Mutating a minibinder against a DUF488 domain-containing protein

How can a small helical protein grip a site made largely of loops, where aromatic rings, charges of both signs and exposed backbone all need different partners? That is the problem posed by this DUF488 domain-containing protein from unclassified Candidatus Bathyarchaeota.

The target sequence is: MRQTTVWTVGHSNTSIEKFLALLSEHNIEVLVDIRSFPTSKIEHFKREKMENWLPEHGVEYVWLGKELGGYRRGGYEAHMETDLFREGVEKLLDHAMERRVCVMCMEKNPKYCHRRFLTAYLERRCVEVIHILEKGQVGLMKFKGII

The starting binder, 71 residues long, is: QYFNYDEVREVFEEQLEALAKNGLPPKLYKKGKKLLEKGKPEEFHLLMQDEGLDFVRSLIKKNPDYAHYFQ

The predicted pose of the binder on its target:
Amino acid sequence: MRQTTVWTVGHSNTSIEKFLALLSEHNIEVLVDIRSFPTSKIEHFKREKMENWLPEHGVEYVWLGKELGGYRRGGYEAHMETDLFREGVEKLLDHAMERRVCVMCMEKNPKYCHRRFLTAYLERRCVEVIHILEKGQVGLMKFKGII
Amino acid sequence: QYFNYDEVREVFEEQLEALAKNGLPPKLYKKGKKLLEKGKPEEFHLLMQDEGLDFVRSLIKKNPDYAHYFQ
Repeated sequence: MRQTTVWTVGHSNTSIEKFLALLSEHNIEVLVDIRSFPTSKIEHFKREKMENWLPEHGVEYVWLGKELGGYRRGGYEAHMETDLFREGVEKLLDHAMERRVCVMCMEKNPKYCHRRFLTAYLERRCVEVIHILEKGQVGLMKFKGII
Repeated sequence: QYFNYDEVREVFEEQLEALAKNGLPPKLYKKGKKLLEKGKPEEFHLLMQDEGLDFVRSLIKKNPDYAHYFQ
């Protein structure tokens, strides 16, 4: 049985060039945007822009903010008990079984965003999670260290 | 549109009140409240990701459970 791997990244205020270098370093083929509001003060991180420039560089863009995004009534862990969340995870893993997939939100550090809960869920399902932090730097940050 | 407006507004109102109880600067509270009252949840989201960012990060650092409600 092959180990399924999911990378994660926070877009922060990085340039397109730096962001693409982060993805290229890990040969990312699909970017999965898990922002409930896929918009930003930074123009090139708006969904409608990313849908254009990511494919121009060989990376598919997929928005799963409806299923996996934050800002949930009762909090994200309550959302994780829903069929919608499970549907989103299955869509994510369908991509990840075939291609190198990176999930994206805004925060560079996963502990400041809902992706820390999503990635803990993935790890409990035996998915390897690799956090892309900076060029040449990765984190295998396990959820258990956040208390 | 990504969410039902009423559901999004309720989530953001709950978040804003929790931030206020935890010491959110009054000027930022008033800005956020006005945006929600005007039905502008996207602008509220962007406000908190800009002017509110450091405060929200400090709150999550002190109490990780708040990451359920933000970011």

All structures here are predicted, and each mutation's effect is inferred by computation rather than measured. Mutations are always in the binder, and each new design is made from and compared with the working design, meaning the best one so far.

What happens on changing glutamate 10 to tryptophan in helix 1 and histidine 45 to arginine in helix 3? Predicted binding is essentially unchanged, so the starting design stays. Trp10 lies against target Arg73 in place of a salt bridge. Arg45 keeps the histidine's contacts with target Phe37 and Tyr71, but its hydrogen bond goes to target Thr39 instead of Tyr71. The gains and losses may roughly cancel.

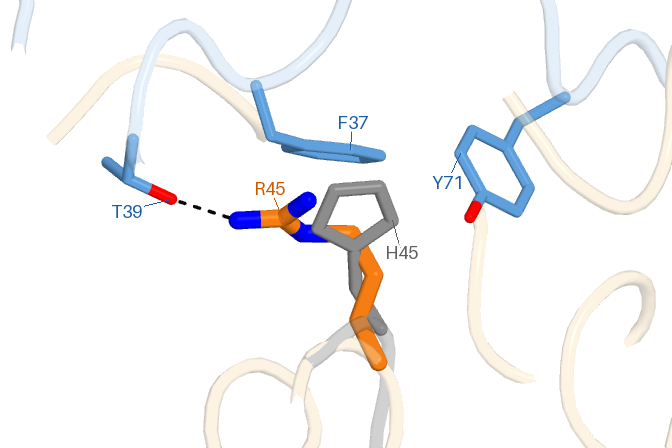
Histidine 45 to arginine, with the old side chain in gray, the new one in orange, and target Phe37, Thr39 and Tyr71 in blue. Only one of the repeated predictions is pictured each time, with dashes for its possible hydrogen bonds; only those that persist from model to model count as bonds in the text.

What comes of phenylalanine 70 to tyrosine, in the binder's C-terminal tail? Predicted binding stays about the same, and the mutation is not kept. Phe70 only grazes target Tyr71 and His114, whereas the tyrosine settles against Tyr71. Binder Gln71 also trades target Cys113 for Arg35 and the Ser36 backbone, with no evident net benefit.

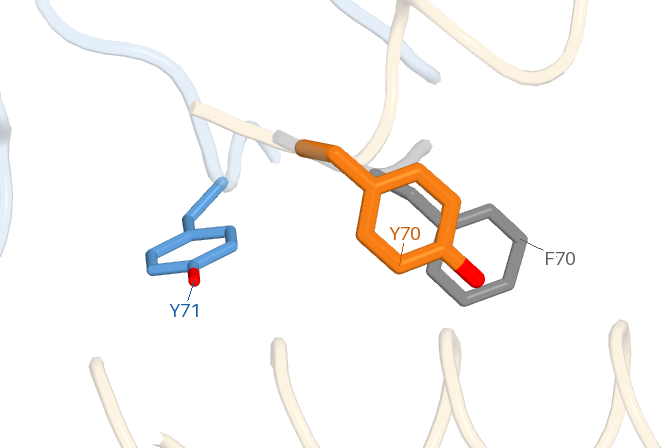
Phenylalanine 70 to tyrosine, beside target Tyr71.

How does the binder fare with isoleucine 60 to valine in helix 3 and phenylalanine 70 to isoleucine? It is predicted to bind more tightly and becomes the working design. Val60 still touches target Tyr112. Unlike the loosely placed ring, Ile70 nestles against target Glu107, Tyr112 and Cys113, and both it and binder Ala67 gain backbone hydrogen bonds to the backbone of target His114. A better-seated tail is a plausible reason, though neither mutation is tested alone.

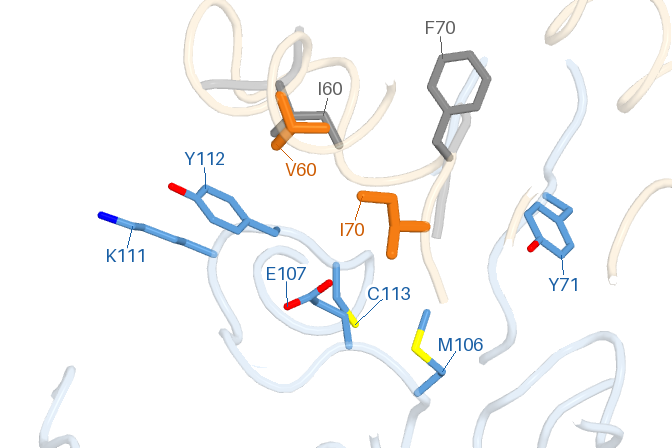
Phenylalanine 70 to isoleucine and isoleucine 60 to valine, with target residues including Glu107, Tyr112 and Cys113.

What follows from phenylalanine 3 to lysine in the N-terminal loop and leucine 53 to tyrosine in helix 3? Predicted binding holds level, and neither is carried forward. Lys3 loses the phenylalanine's contact with target Ser36 and finds no lasting partner. Tyr53 stays on target Met106 and adds a hydrogen bond to Glu107, perhaps offsetting that loss.

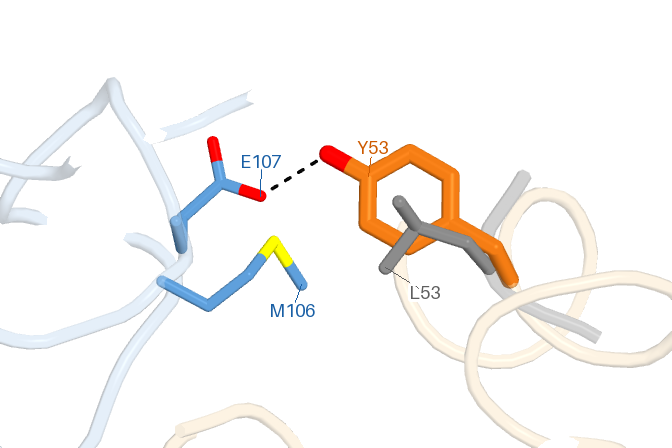
Leucine 53 to tyrosine, beside target Met106 and Glu107.

What if the tail takes isoleucine 70 to glutamate and glutamine 71 to methionine? Predicted binding is reduced. Glu70 touches only target His114, giving up the isoleucine's packing and backbone bond. Binder Gln71 hydrogen-bonds to the target backbone at Ser36, Phe37, Met106 and Glu107, while Met71 bonds only to target Tyr71. Putting a charge in place of a hydrophobic group while removing an amide probably unseats the tail.

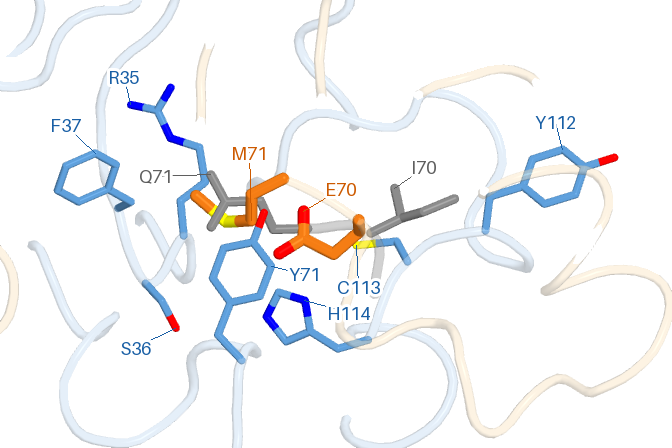
Glutamine 71 to methionine and isoleucine 70 to glutamate, with target residues including Ser36, Phe37, Tyr71 and His114.

What is the effect of glutamate 10 to lysine with alanine 67 to glycine in helix 4? This design is predicted to bind more weakly. Lys10 replaces the salt bridge to target Arg73 with a meeting of positive charges. Gly67 keeps the backbone bond to target His114 but, lacking a methyl group, loses Cys113, Arg116 and Phe117. Either change could be responsible.

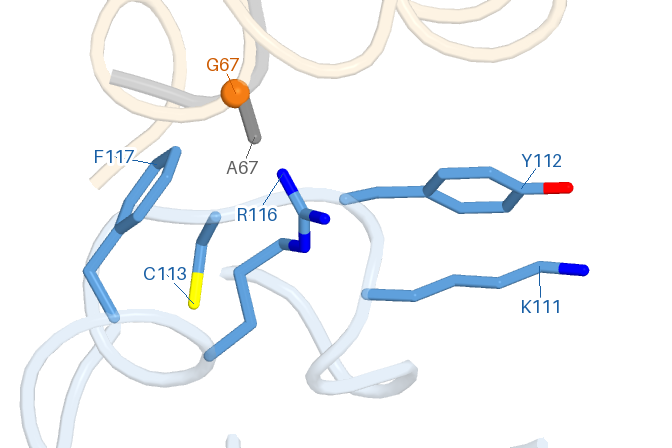
Alanine 67 to glycine, near target Cys113, Arg116 and Phe117.

How about phenylalanine 12 to methionine in helix 1, with alanine 67 to glutamine? Predicted binding is about unchanged, and the working design stands. Met12 covers target Phe37 and Tyr71 as the ring does. Gln67 hydrogen-bonds to target Glu77 and Arg116, which may compensate for the backbone bonds to target His114 lost at binder positions 67 and 70.

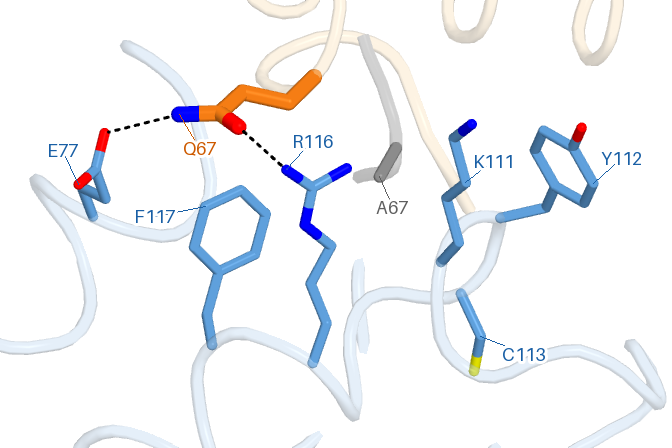
Alanine 67 to glutamine, near target Glu77, Arg116 and Phe117.

What does aspartate 65 to lysine, in helix 4, do? It improves predicted binding and joins the working design. Asp65 sits close to target Glu77, acid beside acid, while Lys65 merely brushes target Phe117. Binder His68 also gains packing and a hydrogen bond at target Gly70. Since the lysine touches so little, relief of charge repulsion is a likely explanation.

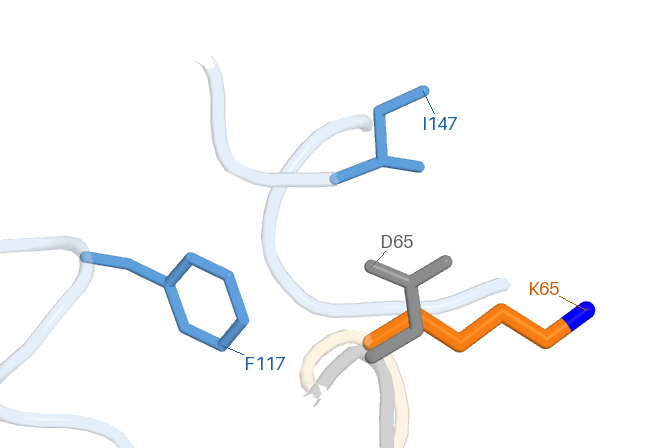
Aspartate 65 to lysine, with target Phe117 and Ile147.

How does the interface respond to lysine 61 to methionine in helix 3? The design is predicted to bind about as tightly as before, so Lys61 stays. Both side chains rest on target Tyr112, suggesting that this contact uses the lysine's hydrocarbon stretch more than its charge.

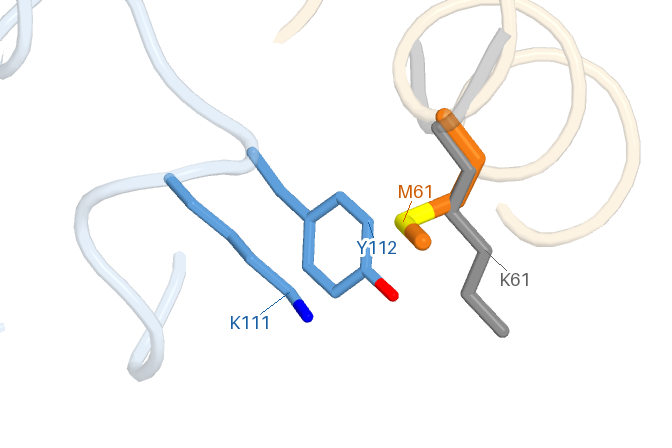
Lysine 61 to methionine, beside target Lys111 and Tyr112.

What results from arginine 57 to valine in helix 3 and histidine 68 to tyrosine in helix 4? Predicted binding is reduced. Val57 still reaches target Tyr112 but cannot make the arginine's salt bridge with Glu107. Tyr68 picks up target His114 and Phe117 while losing the hydrogen bond to Gly70. The added packing apparently fails to repay the lost polar contacts.

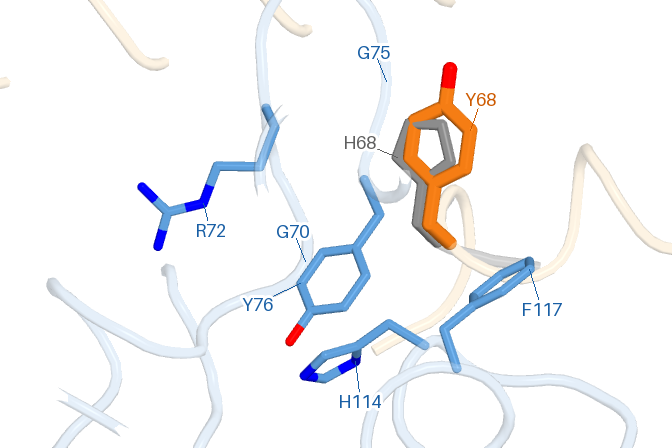
Histidine 68 to tyrosine, among target Gly70, Gly75, Tyr76, His114 and Phe117.

Where do aspartate 50 to serine in helix 3 and alanine 67 to tyrosine leave the binder? It is predicted to bind far more weakly. Ser50 touches target Lys41 without the aspartate's salt bridge. Of the alanine's target partners, Tyr67 retains only Phe117, and the backbone bond to His114 goes. Helix 3 also loses contacts with target Met106 and Tyr112, so the pair seems to disturb the wider fit.

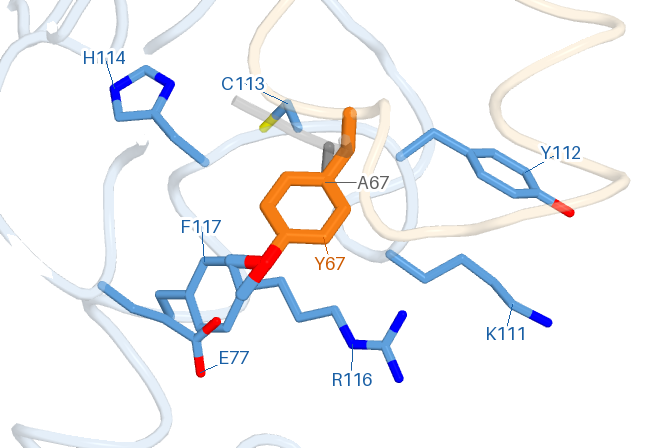
Alanine 67 to tyrosine, near target Cys113, His114, Arg116 and Phe117.

What about histidine 68 to phenylalanine together with isoleucine 70 to phenylalanine? Predicted binding is greatly reduced. Phe68 remains against target Gly75 and Tyr76 but has no ring nitrogen to bond with the Gly70 backbone. Binder Phe70 keeps a hydrogen bond to target His114 yet loses the isoleucine's hold on Glu107, Tyr112 and Cys113. A flat ring may fit that spot poorly, though the two effects cannot be separated.

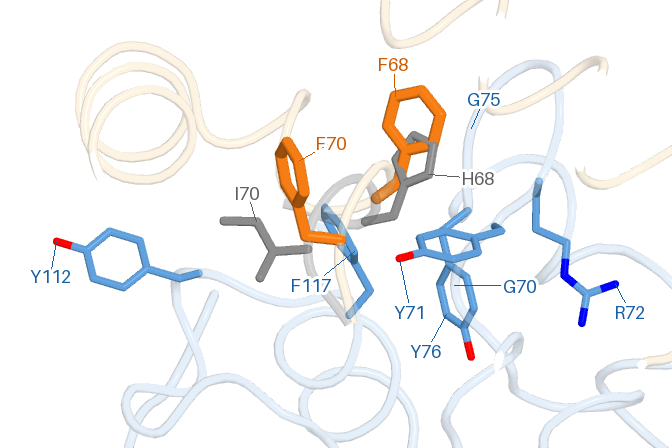
Histidine 68 to phenylalanine and isoleucine 70 to phenylalanine, with target residues including Gly70, Gly75, Tyr76 and Tyr112.

What happens with lysine 65 to glutamate? The design is predicted to bind more weakly. Both residues only skim target Phe117, but binder His68 loses its hydrogen bond to target Gly70. Lysine now outperforms both acids at this position, which points to a charge effect, even though the glutamate shows no close approach to target Glu77.

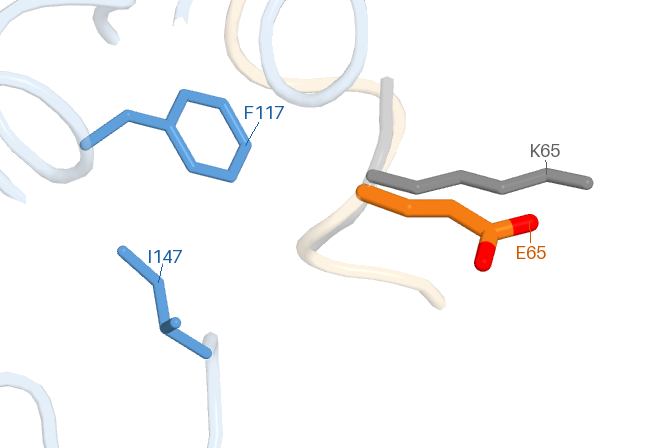
Lysine 65 to glutamate, with target Phe117 and Ile147.

How do phenylalanine 12 to tryptophan and leucine 53 to methionine turn out? Predicted binding is sharply reduced. Trp12 meets the same target rings as the phenylalanine, Phe37 and Tyr71, while Met53 lets go of target Met106. Binder His68 shifts from target Gly70 to Tyr71 and Arg72. These modest contact changes do not readily explain so large a drop.

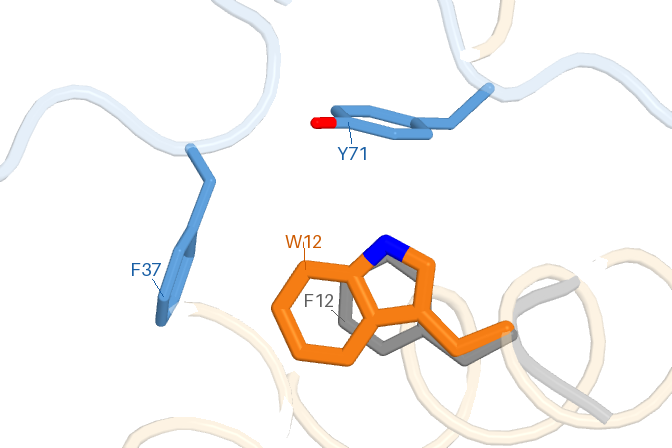
Phenylalanine 12 to tryptophan, beside target Phe37 and Tyr71.

What if helix 3 takes glutamine 49 to tryptophan and leucine 53 to tryptophan? Weaker binding is predicted. Both original residues lie on target Met106. Trp49 stays there, but Trp53 moves onto target Glu107, and binder Arg57 loses its salt bridge to that residue. The bulky rings may be crowding out the charge pair.

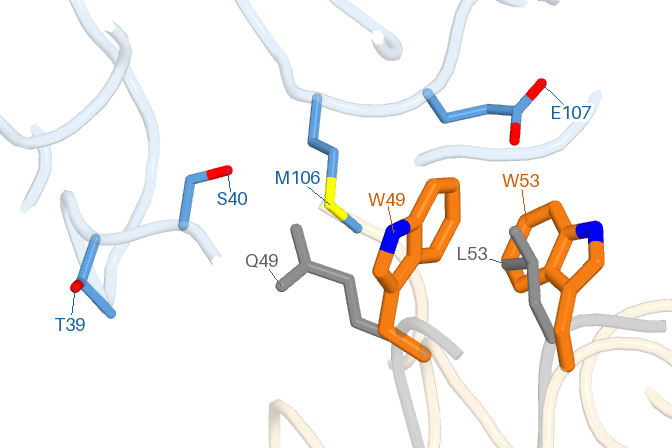
Glutamine 49 to tryptophan and leucine 53 to tryptophan, with target Thr39, Ser40, Met106 and Glu107.

What comes of valine 60 to leucine and alanine 67 to threonine? This design is predicted to bind much more weakly. Position 60 touches target Tyr112 either way. Thr67 keeps target Cys113 but loses Arg116, Phe117 and the backbone bond to His114. Threonine branches next to the backbone and may suit this helix less than alanine or glutamine, although the leucine could also contribute.

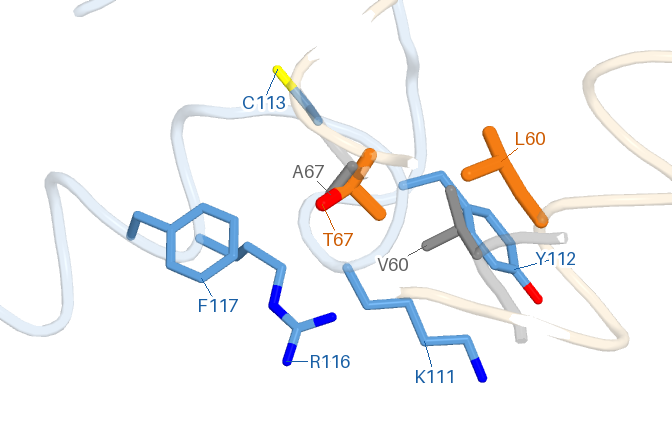
Alanine 67 to threonine and valine 60 to leucine, near target Tyr112, Cys113, Arg116 and Phe117.

What does tyrosine 2 to isoleucine do in the N-terminal loop? It leaves predicted binding about unchanged and is not adopted. Tyr2 lies against target Pro38, Arg47 and Trp63, whereas Ile2 has no consistent partner. Those contacts therefore seem to contribute little.

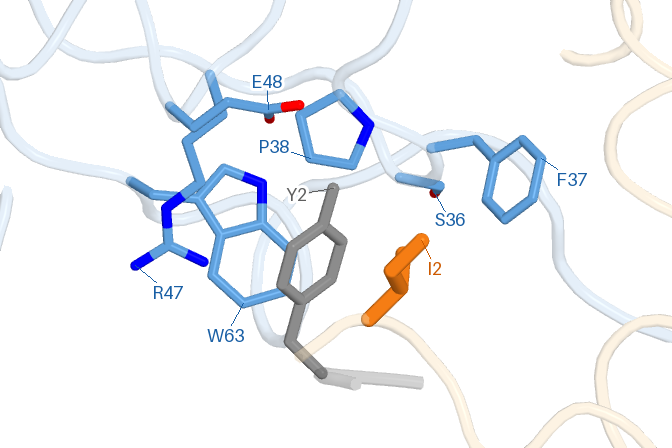
Tyrosine 2 to isoleucine, near target Pro38, Arg47 and Trp63.

How does the binder fare with tyrosine 2 to aspartate and glutamine 71 to isoleucine? Predicted binding is reduced. Asp2 retains only target Trp63. Binder Ile71 touches target Met106 but makes none of the glutamine's hydrogen bonds. Because position 2 can shed its contacts at little cost, the tail is the likelier cause, though the new charge is not tested separately.

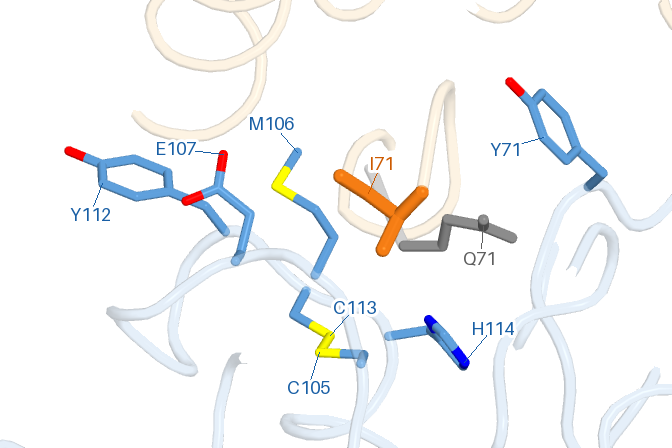
Glutamine 71 to isoleucine, with target residues including Tyr71, Met106 and Glu107.

What follows from valine 8 to isoleucine in helix 1 and histidine 68 to glycine? Predicted binding is improved, and both mutations are kept. Val8 touches target Phe37, while the longer Ile8 reaches target Tyr71. Gly68 gives up the histidine's packing and its hydrogen bond to target Gly70, leaving only glancing contacts. Better packing at position 8 or extra backbone freedom before the tail might help, but the contacts do not settle it.

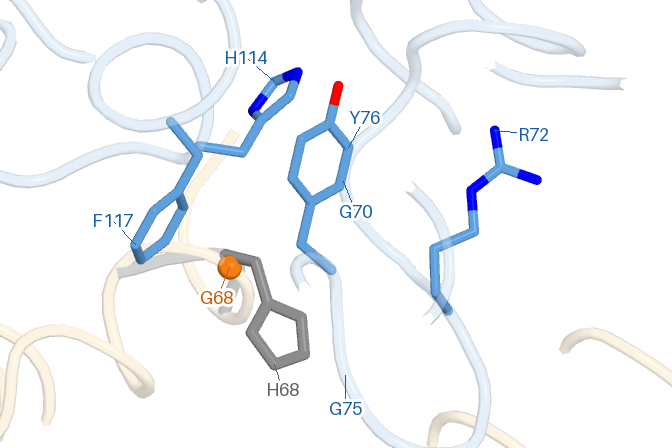
Histidine 68 to glycine, among target Gly70, Gly75, Tyr76, His114 and Phe117.

That design is the best overall. It carries valine 8 to isoleucine, isoleucine 60 to valine, aspartate 65 to lysine, histidine 68 to glycine and phenylalanine 70 to isoleucine. It is predicted to bind far more tightly than the starting binder, and its interface is modelled with confidence.

Its sequence is: QYFNYDEIREVFEEQLEALAKNGLPPKLYKKGKKLLEKGKPEEFHLLMQDEGLDFVRSLVKKNPKYAGYIQ

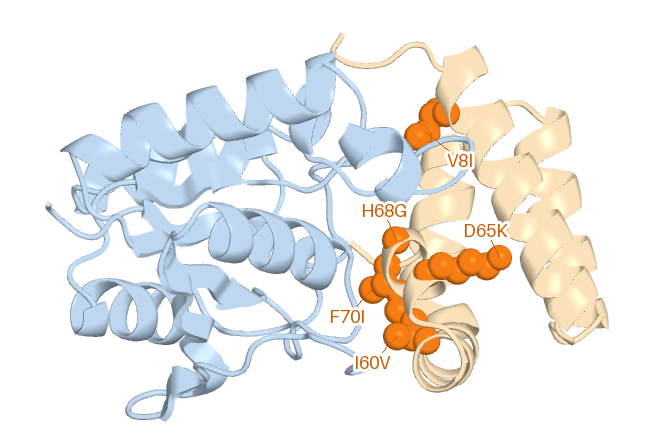
The whole final complex, with the target in pale blue, the binder in pale orange and the side chains that differ from the start as orange spheres.

What, then, does this target want from a binder? The predictions favor a tail that pairs with its exposed backbone. Binder Ile70 supplies branched hydrophobic packing and, with Ala67, bonds to target His114, while binder Gln71 offers its amide to the backbone of target Ser36 and Phe37. In helix 4 they favor lysine over an acid at 65 and a small alanine at 67, although glutamine is tolerated there in one pairing. Position 68 needs no side chain, at least alongside Ile8.

Elsewhere, the favored design sets hydrophobic Ile8, Val11 and Phe12 against target Tyr71, Leu53 against target Met106 and Val60 against target Tyr112. Binder Glu10, Asp50 and Arg57 meet opposite charges on target Arg73, Lys41 and Glu107, respectively.

The predictions argue against an acid at 65 and, less certainly because the mutations come in pairs, against glycine, threonine or tyrosine at 67, larger rings at 68, glutamate or phenylalanine at 70, hydrophobic residues at 71, tryptophan at 12, 49 or 53, lysine at 10, and removing the charge at 50 or 57.